Client: My target is a DUF1311 domain-containing protein from Burkholderiales, possibly just one domain of it: MRISITLALLGLMASSAQALPSDIKVLAQFDLGYAKCETRFAHMRGKRDEAYLALWKVKPDAKKRAELASVRKGAKYQQERQLAQKAMGNDTSPEMEEKLNRQCQATWAETQANRPQLKR

The starting binder is this nanobody: EVQLVESGGGLVQAGGSLRLSCAASGFTFSISSFYWYRQAPGKQRVVVASIANDGTTYYSNSVKGRFTISRDNAKNTVYLQMNSLKPEDTAVYYCARFQYEGGLFNEHWGQGTQVTVSS

Predicted starting complex, target first:
Amino acid sequence: MRISITLALLGLMASSAQALPSDIKVLAQFDLGYAKCETRFAHMRGKRDEAYLALWKVKPDAKKRAELASVRKGAKYQQERQLAQKAMGNDTSPEMEEKLNRQCQATWAETQANRPQLKR
Amino acid sequence: EVQLVESGGGLVQAGGSLRLSCAASGFTFSISSFYWYRQAPGKQRVVVASIANDGTTYYSNSVKGRFTISRDNAKNTVYLQMNSLKPEDTAVYYCARFQYEGGLFNEHWGQGTQVTVSS
Repeated sequence: MRISITLALLGLMASSAQALPSDIKVLAQFDLGYAKCETRFAHMRGKRDEAYLALWKVKPDAKKRAELASVRKGAKYQQERQLAQKAMGNDTSPEMEEKLNRQCQATWAETQANRPQLKR
Repeated sequence: EVQLVESGGGLVQAGGSLRLSCAASGFTFSISSFYWYRQAPGKQRVVVASIANDGTTYYSNSVKGRFTISRDNAKNTVYLQMNSLKPEDTAVYYCARFQYEGGLFNEHWGQGTQVTVSS
């Protein structure tokens, strides 16, 4: 049974107020899913940390980015990344492509909604 | 059971306006984010607007400044006010909600409402 990469992008964070930006399993699953969005949508490239933190309603800053970078260097993250990659498999069906497309778009919308309001 | 029901679509001349509604039931509305997608003939669904539980909004570049998403938590309803409509806005408009449940995510969609903009 394949684990949907879109599971980590949207659903978990909509219902939780816990500060879990360093949940290693969730971060690894998110990183793999977001990488697929980066290959499909140029405007999403380089925005991984902003997108991840938006799931938690956390504004990005240098401290939070450094915390995520530190977690990604750890052995536990590498283990979770390998597990998520194996579970994700290589589904390239049109149905999966459409699902990725829809959920990448929603992830980007959440990222934009989490940005500070701009003055007129 | 989760239900999203769109209404308010129709035929309108270019430059006109329509207001779409999405009536929601079967889940806690006030803590949910909602999305309007549209699907033109032969194309994939694309997001045009979203609104978070705290009222924060997003618009795609193609509709920014012309469309306004809003929500009424007392009526469990999401709205899309569409102004200055163009023929390229012709599409089926879908209301959507995504929810994570026990290691799985679920997509919830309405049946869609047709918007046709004549030149």

Where do they meet?

Consultant: Mainly along a helical stretch of the target, from about Arg102 to Gln112, which the nanobody contacts with its framework and all three CDR loops. Numbering runs sequentially along each chain, with no antibody scheme. Every structure and outcome here is a computed prediction, not a measurement.

Client: Take each trial against the best design so far. Is complex formation favoured or disfavoured by p.Tyr58Lys?

Consultant: Disfavoured, the prediction says, so the starting design stays. Binder Tyr58, in CDR2, rests against target Trp108, Ala109 and Gln112, whereas the lysine variant has no reliable placement. A flexible, charged chain probably substitutes poorly for that broad ring.

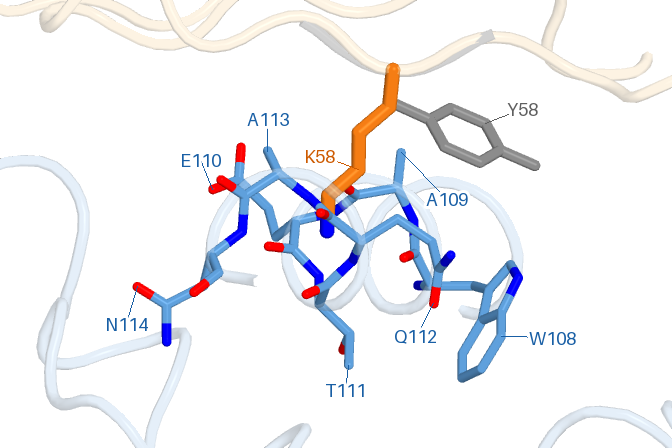
The p.Tyr58Lys change overlaid on the earlier pose near target Trp108, Ala109 and Gln112, with the old side chain gray, the new one orange and target residues blue. Dashes in these pictures mark polar contacts in a single prediction; the discussion ignores those that don't recur across predictions.

Client: Does binding rise after p.Thr56Ser?

Consultant: Yes, predicted binding rises greatly, and the change is carried forward. This CDR2 residue touches target Ala113 as either threonine or serine. Serine keeps the hydroxyl and drops a methyl group, but the contacts do not explain so large a gain.

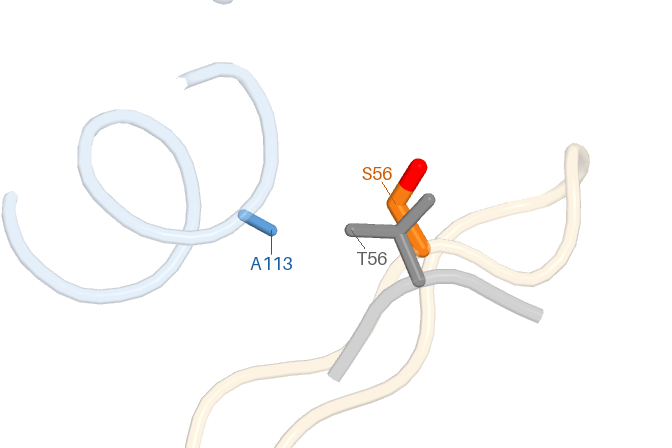
The p.Thr56Ser change beside target Ala113.

Client: Does p.Phe98Asn make this a weaker binder?

Consultant: Yes, it is predicted to be weaker. Binder Phe98, in CDR3, sits against target Ala106, which asparagine only grazes. The pose shifts, and binder Glu107 loses its hydrogen bond to target Gln103. A nonpolar ring likely covers alanine's methyl group better than a short amide does.

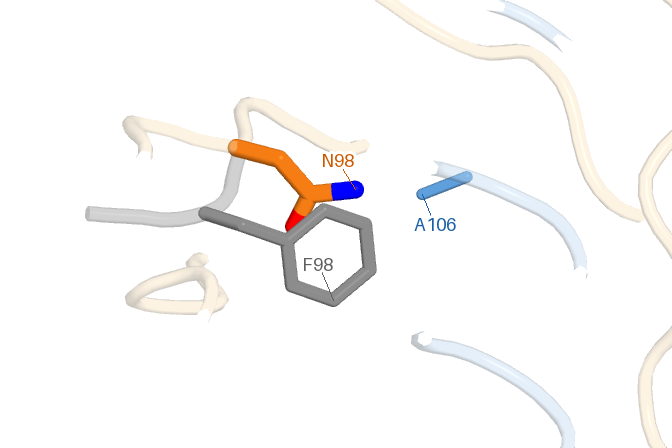
The p.Phe98Asn change beside target Ala106.

Client: Is the complex favoured or disfavoured by p.Tyr58Pro?

Consultant: Strongly disfavoured in the model. Tyrosine's packing against target Trp108, Ala109 and Gln112 gives way to an uncertain arrangement. Proline lacks the aromatic surface and may also distort the binder's backbone.

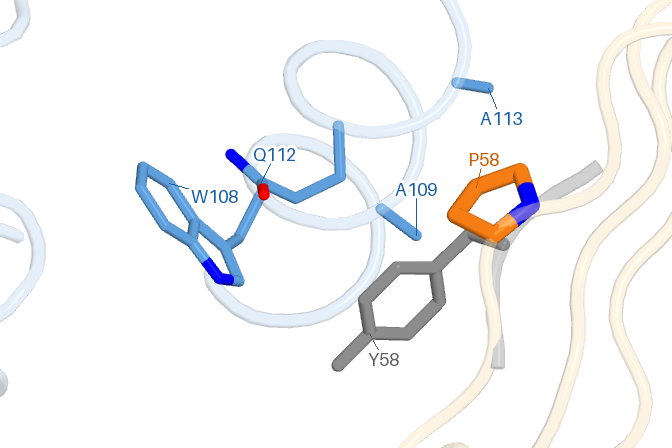
The p.Tyr58Pro change overlaid on the earlier pose near target Trp108, Ala109 and Gln112.

Client: Tell me whether binding rises after p.Tyr35Thr.

Consultant: No, it is predicted to fall steeply. Binder Tyr35, in CDR1, lies against target Ala106, Ala109 and Glu110 and hydrogen-bonds to that glutamate. With threonine, no dependable pose emerges. It also has a hydroxyl, but presumably cannot reach as far.

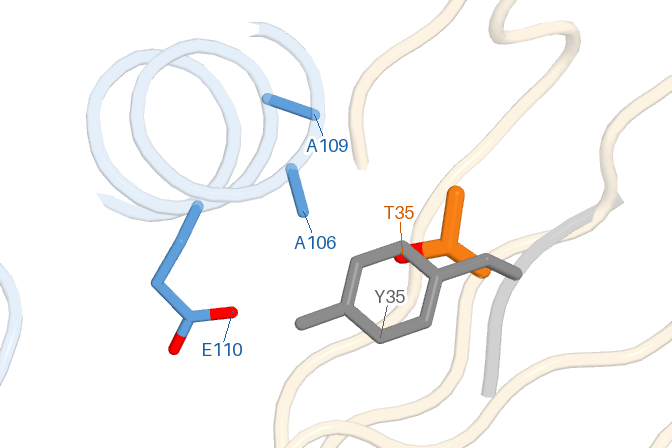
The p.Tyr35Thr change with target Ala106, Ala109 and Glu110.

Client: Would p.Ser56Thr together with p.Leu104Phe weaken the binder?

Consultant: Yes, weaker binding is expected. Binder residue 56 still touches target Ala113. In CDR3, Leu104 nestles against target Met96 and Lys99, while phenylalanine only brushes target Lys99 and Gln103. The pose moves, and binder Gln44 gains a hydrogen bond to target Asn101. Restoring threonine probably costs something, given the earlier comparison, so phenylalanine's own effect is unclear.

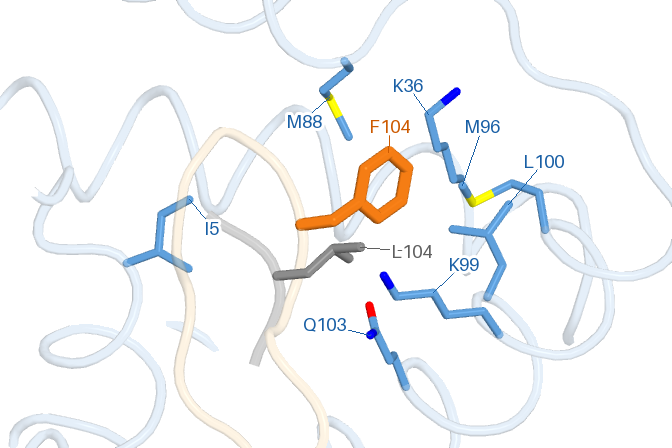
The p.Leu104Phe change with target Met96, Lys99, Leu100 and Gln103.

Client: Do p.Ser33Thr and p.Glu107Lys together favour or disfavour the complex?

Consultant: They are predicted to disfavour it strongly. Binder Ser33, in CDR1, hydrogen-bonds to target Glu110. Binder Glu107, in CDR3, touches target Lys99, forms a salt bridge with target Arg102 and hydrogen-bonds to target Gln103. The variant cannot be placed with confidence. Repulsion of the new lysine is plausible, though this trial cannot separate the changes.

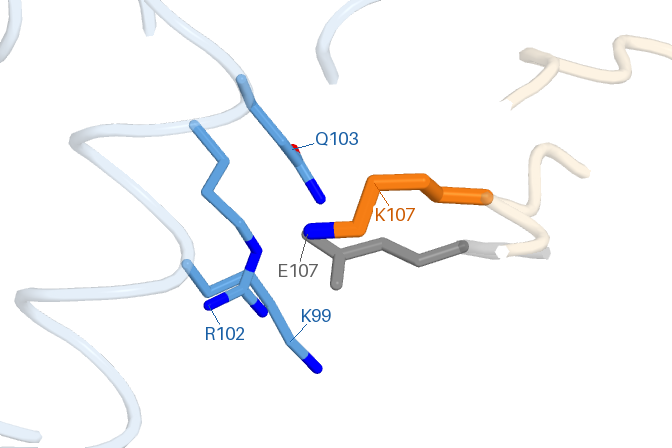
The p.Glu107Lys change overlaid on the earlier pose near target Lys99, Arg102 and Gln103.

Client: Does binding go up with p.Ser56Gln?

Consultant: No, computed binding falls. Glutamine contacts target Ala113 just as serine does, so the contacts leave the loss unexplained. Its longer chain may be harder to accommodate.

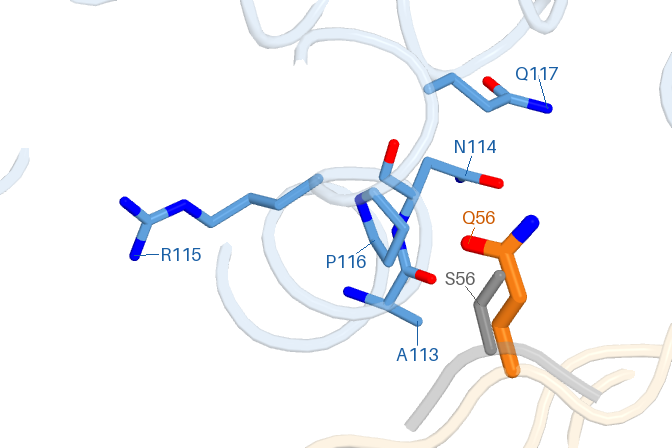
The p.Ser56Gln change beside target Ala113 through Gln117.

Client: I wonder whether p.Tyr35Arg makes the binder weaker.

Consultant: Yes, much weaker, by prediction. Tyrosine's contacts with target Ala106, Ala109 and Glu110 are replaced by no trustworthy arrangement. Arginine could in principle pair with the glutamate, but its result and threonine's suggest that the ring's shape matters here.

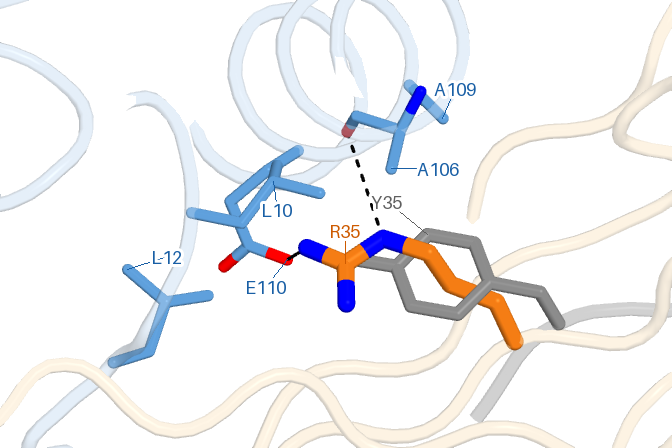
The p.Tyr35Arg change with target Ala106, Ala109 and Glu110.

Client: Is complex formation favoured or disfavoured by p.Tyr58Ile?

Consultant: Heavily disfavoured, as modelled. Without the ring against target Trp108, Ala109 and Gln112, the binder's position is again unresolved. Isoleucine is hydrophobic, so that property alone appears insufficient.

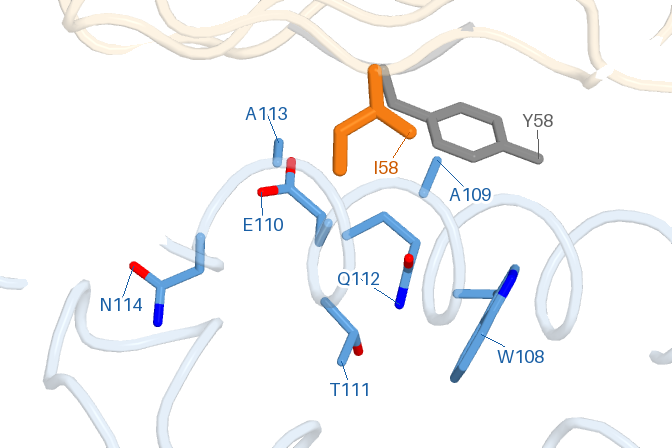
The p.Tyr58Ile change overlaid on the earlier pose near target Trp108, Ala109 and Gln112.

Client: Does binding rise after p.Ser33Asn plus p.Gly103Ile?

Consultant: Yes, it rises in the prediction, and both join Ser56 in the best design so far. Binder Asn33 keeps serine's hydrogen bond to target Glu110. In CDR3, Gly103 has no consistent partner, whereas isoleucine packs against target Gln29 and Met88. Binder Phe105 meanwhile loses its packing against target Gln103. The added nonpolar contact may help, but neither change can be credited alone.

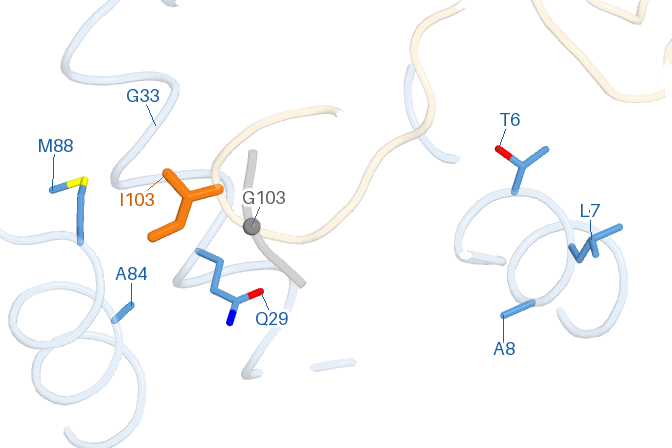
The p.Gly103Ile change with target Gln29, Gly33, Ala84 and Met88.

Client: On this updated design, does p.Tyr58Lys give a weaker binder?

Consultant: Yes, it is predicted to be far weaker. Tyrosine contacts target Ala109 and Gln112, and lysine keeps only the latter. The pose shifts, with binder Tyr35 moving from target Ala106 to Ala109. Binder Asn33 gains a hydrogen bond to target Asn114, and binder Phe105 meets target Ala106. However, framework residues Tyr37 and Val47 lose their hydrogen bonds to target Arg102 and Gln105, respectively. The ring seems to help seat the whole nanobody.

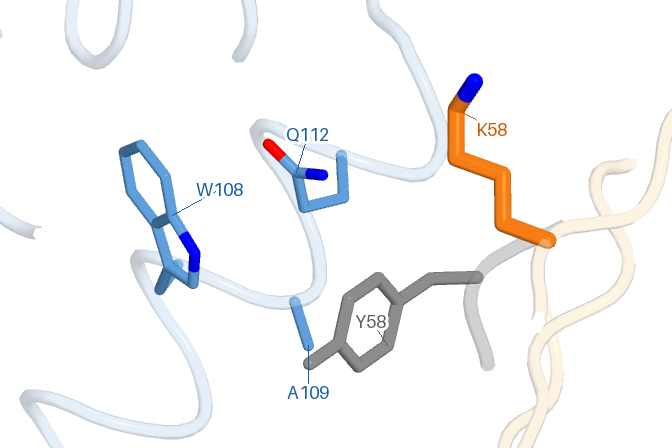
The p.Tyr58Lys change with target Trp108, Ala109 and Gln112.

Client: Is the complex favoured or disfavoured by p.Ser56Ile with p.Gly102Arg?

Consultant: Disfavoured, according to the model. Isoleucine presses against target Ala113, which serine only skims in this design. Binder residue 102, in CDR3, hardly reaches target Gln29 as either glycine or arginine. The pose shifts and binder Leu104 picks up target Leu100. These added contacts do not explain the loss, and either change could be responsible.

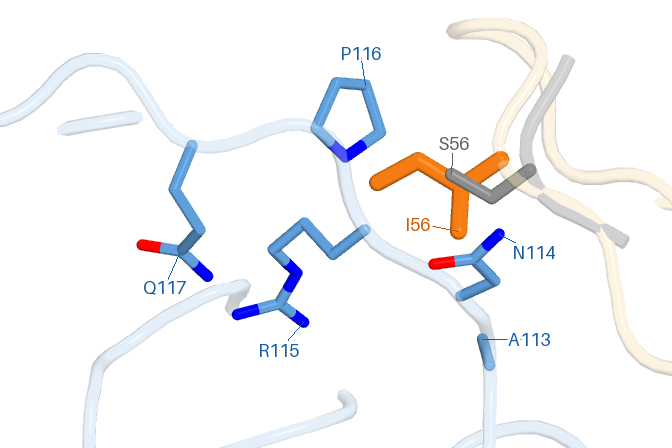
The p.Ser56Ile change beside target Ala113 through Gln117.

Client: Tell me whether binding rises after p.Glu107Lys alone.

Consultant: No, predicted binding drops sharply. Glutamate engages target Lys99, Arg102 and Gln103, while lysine yields no credible pose. This change is therefore damaging by itself, probably because it trades a salt bridge for a positive charge beside positive target residues.

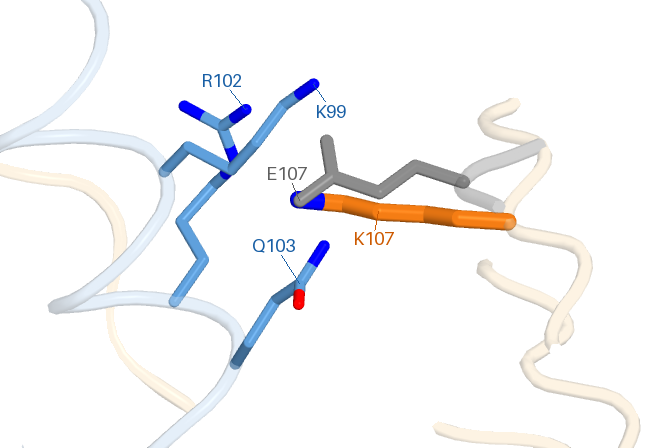
The p.Glu107Lys change overlaid on the earlier pose beside target Lys99, Arg102 and Gln103.

Client: Would p.Thr57Asn and p.Tyr58Gly together make the binder weaker?

Consultant: Yes, far weaker in the prediction. In CDR2, Thr57 only grazes target Ala113, while Asn57 makes a backbone-to-backbone hydrogen bond with target Asn114. Binder Phe105 also regains packing against target Gln103. Glycine, however, loses tyrosine's hold on target Ala109 and Gln112. The missing ring is the likelier cause, given the other replacements there, though it is not isolated here.

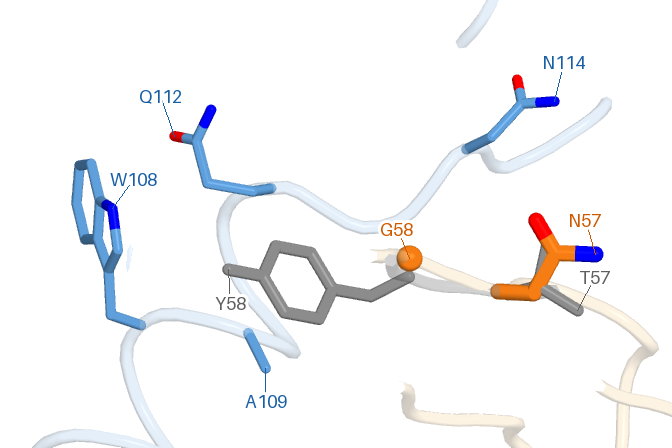
The p.Thr57Asn and p.Tyr58Gly changes with target Trp108, Ala109, Gln112 and Asn114.

Client: Does p.Phe105His favour or disfavour complex formation?

Consultant: It is predicted to favour it, and the change is kept. This CDR3 residue retains its backbone hydrogen bond to target Gln103, and histidine also packs against that glutamine. Binder Leu104 gains contact with target Leu100. A smaller, more polar ring may suit the neighbouring amide better.

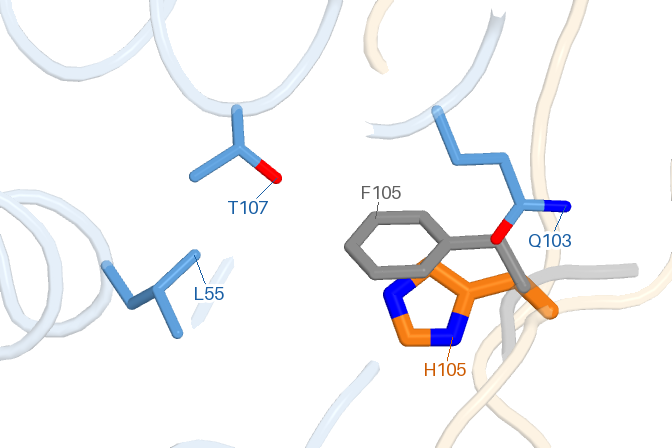
The p.Phe105His change with target Leu55, Gln103 and Thr107.

Client: Does binding rise after p.Ser56Asp?

Consultant: No, computed binding stays about flat, so serine remains. Here serine lies against target Arg115. Aspartate instead forms a salt bridge with target Lys57 and touches target Ala113 and Asn114. The cost of stripping water from the charges may offset the new pairing.

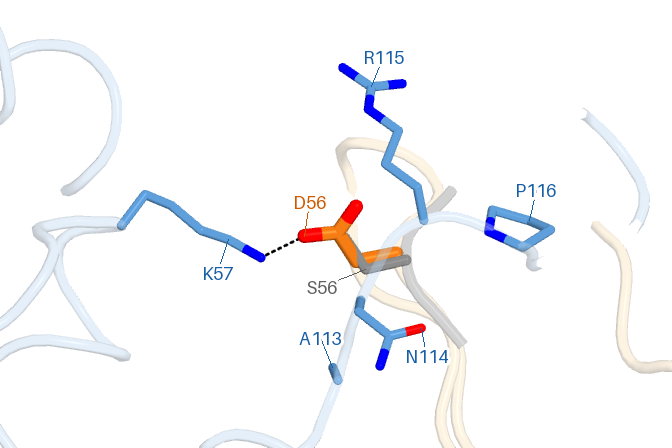
The p.Ser56Asp change with target Lys57, Ala113, Asn114 and Arg115.

Client: Which design ranks best overall?

Consultant: The one carrying p.Ser33Asn, p.Thr56Ser, p.Gly103Ile and p.Phe105His. It is predicted to bind far better than the start, with a confidently modelled interface. Its sequence is: EVQLVESGGGLVQAGGSLRLSCAASGFTFSISNFYWYRQAPGKQRVVVASIANDGSTYYSNSVKGRFTISRDNAKNTVYLQMNSLKPEDTAVYYCARFQYEGILHNEHWGQGTQVTVSS

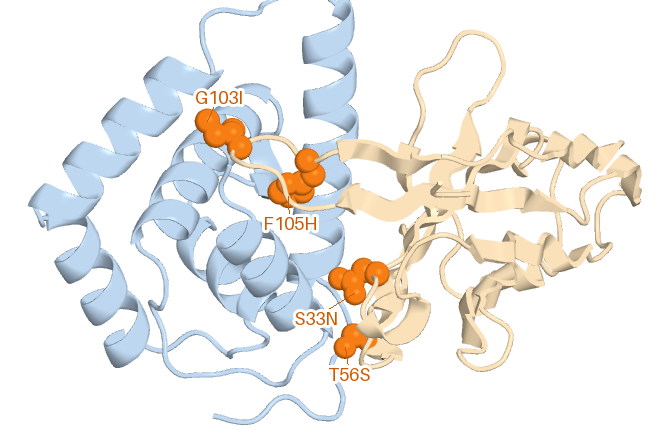
The whole final complex, with the target pale blue, the binder pale orange and side chains that differ from the start as orange spheres.

Client: What does this target want from a binder?

Consultant: The predictions favour aromatic rings over the small alanines of the target helix: binder Tyr35 and Phe98 at target Ala106, and binder Tyr58 at target Ala109. They also favour an acidic binder Glu107 beside target Arg102 and Lys99. Binder Asn33 and Tyr35 supply hydrogen bonds to target Glu110. Framework residues Tyr37, Gln44, Arg45, Val47 and Trp109 meet the target around Asn101, Arg102 and Gln105, although no trial varies them.

In CDR3, the predictions prefer histidine to phenylalanine at 105. Binder Ile103, favoured jointly with Asn33, lies against target Gln29, Leu32, Ala84 and Met88, while binder Leu104 covers target Met96, Lys99 and Leu100, suggesting a role for aliphatic side chains at both positions. At binder position 56, short polar serine or aspartate fares best, with threonine and glutamine each ranking below serine.

The predictions argue against replacing the binder's rings at 35, 58 or 98, reversing its charge at 107, or assuming that an extra contact means tighter binding.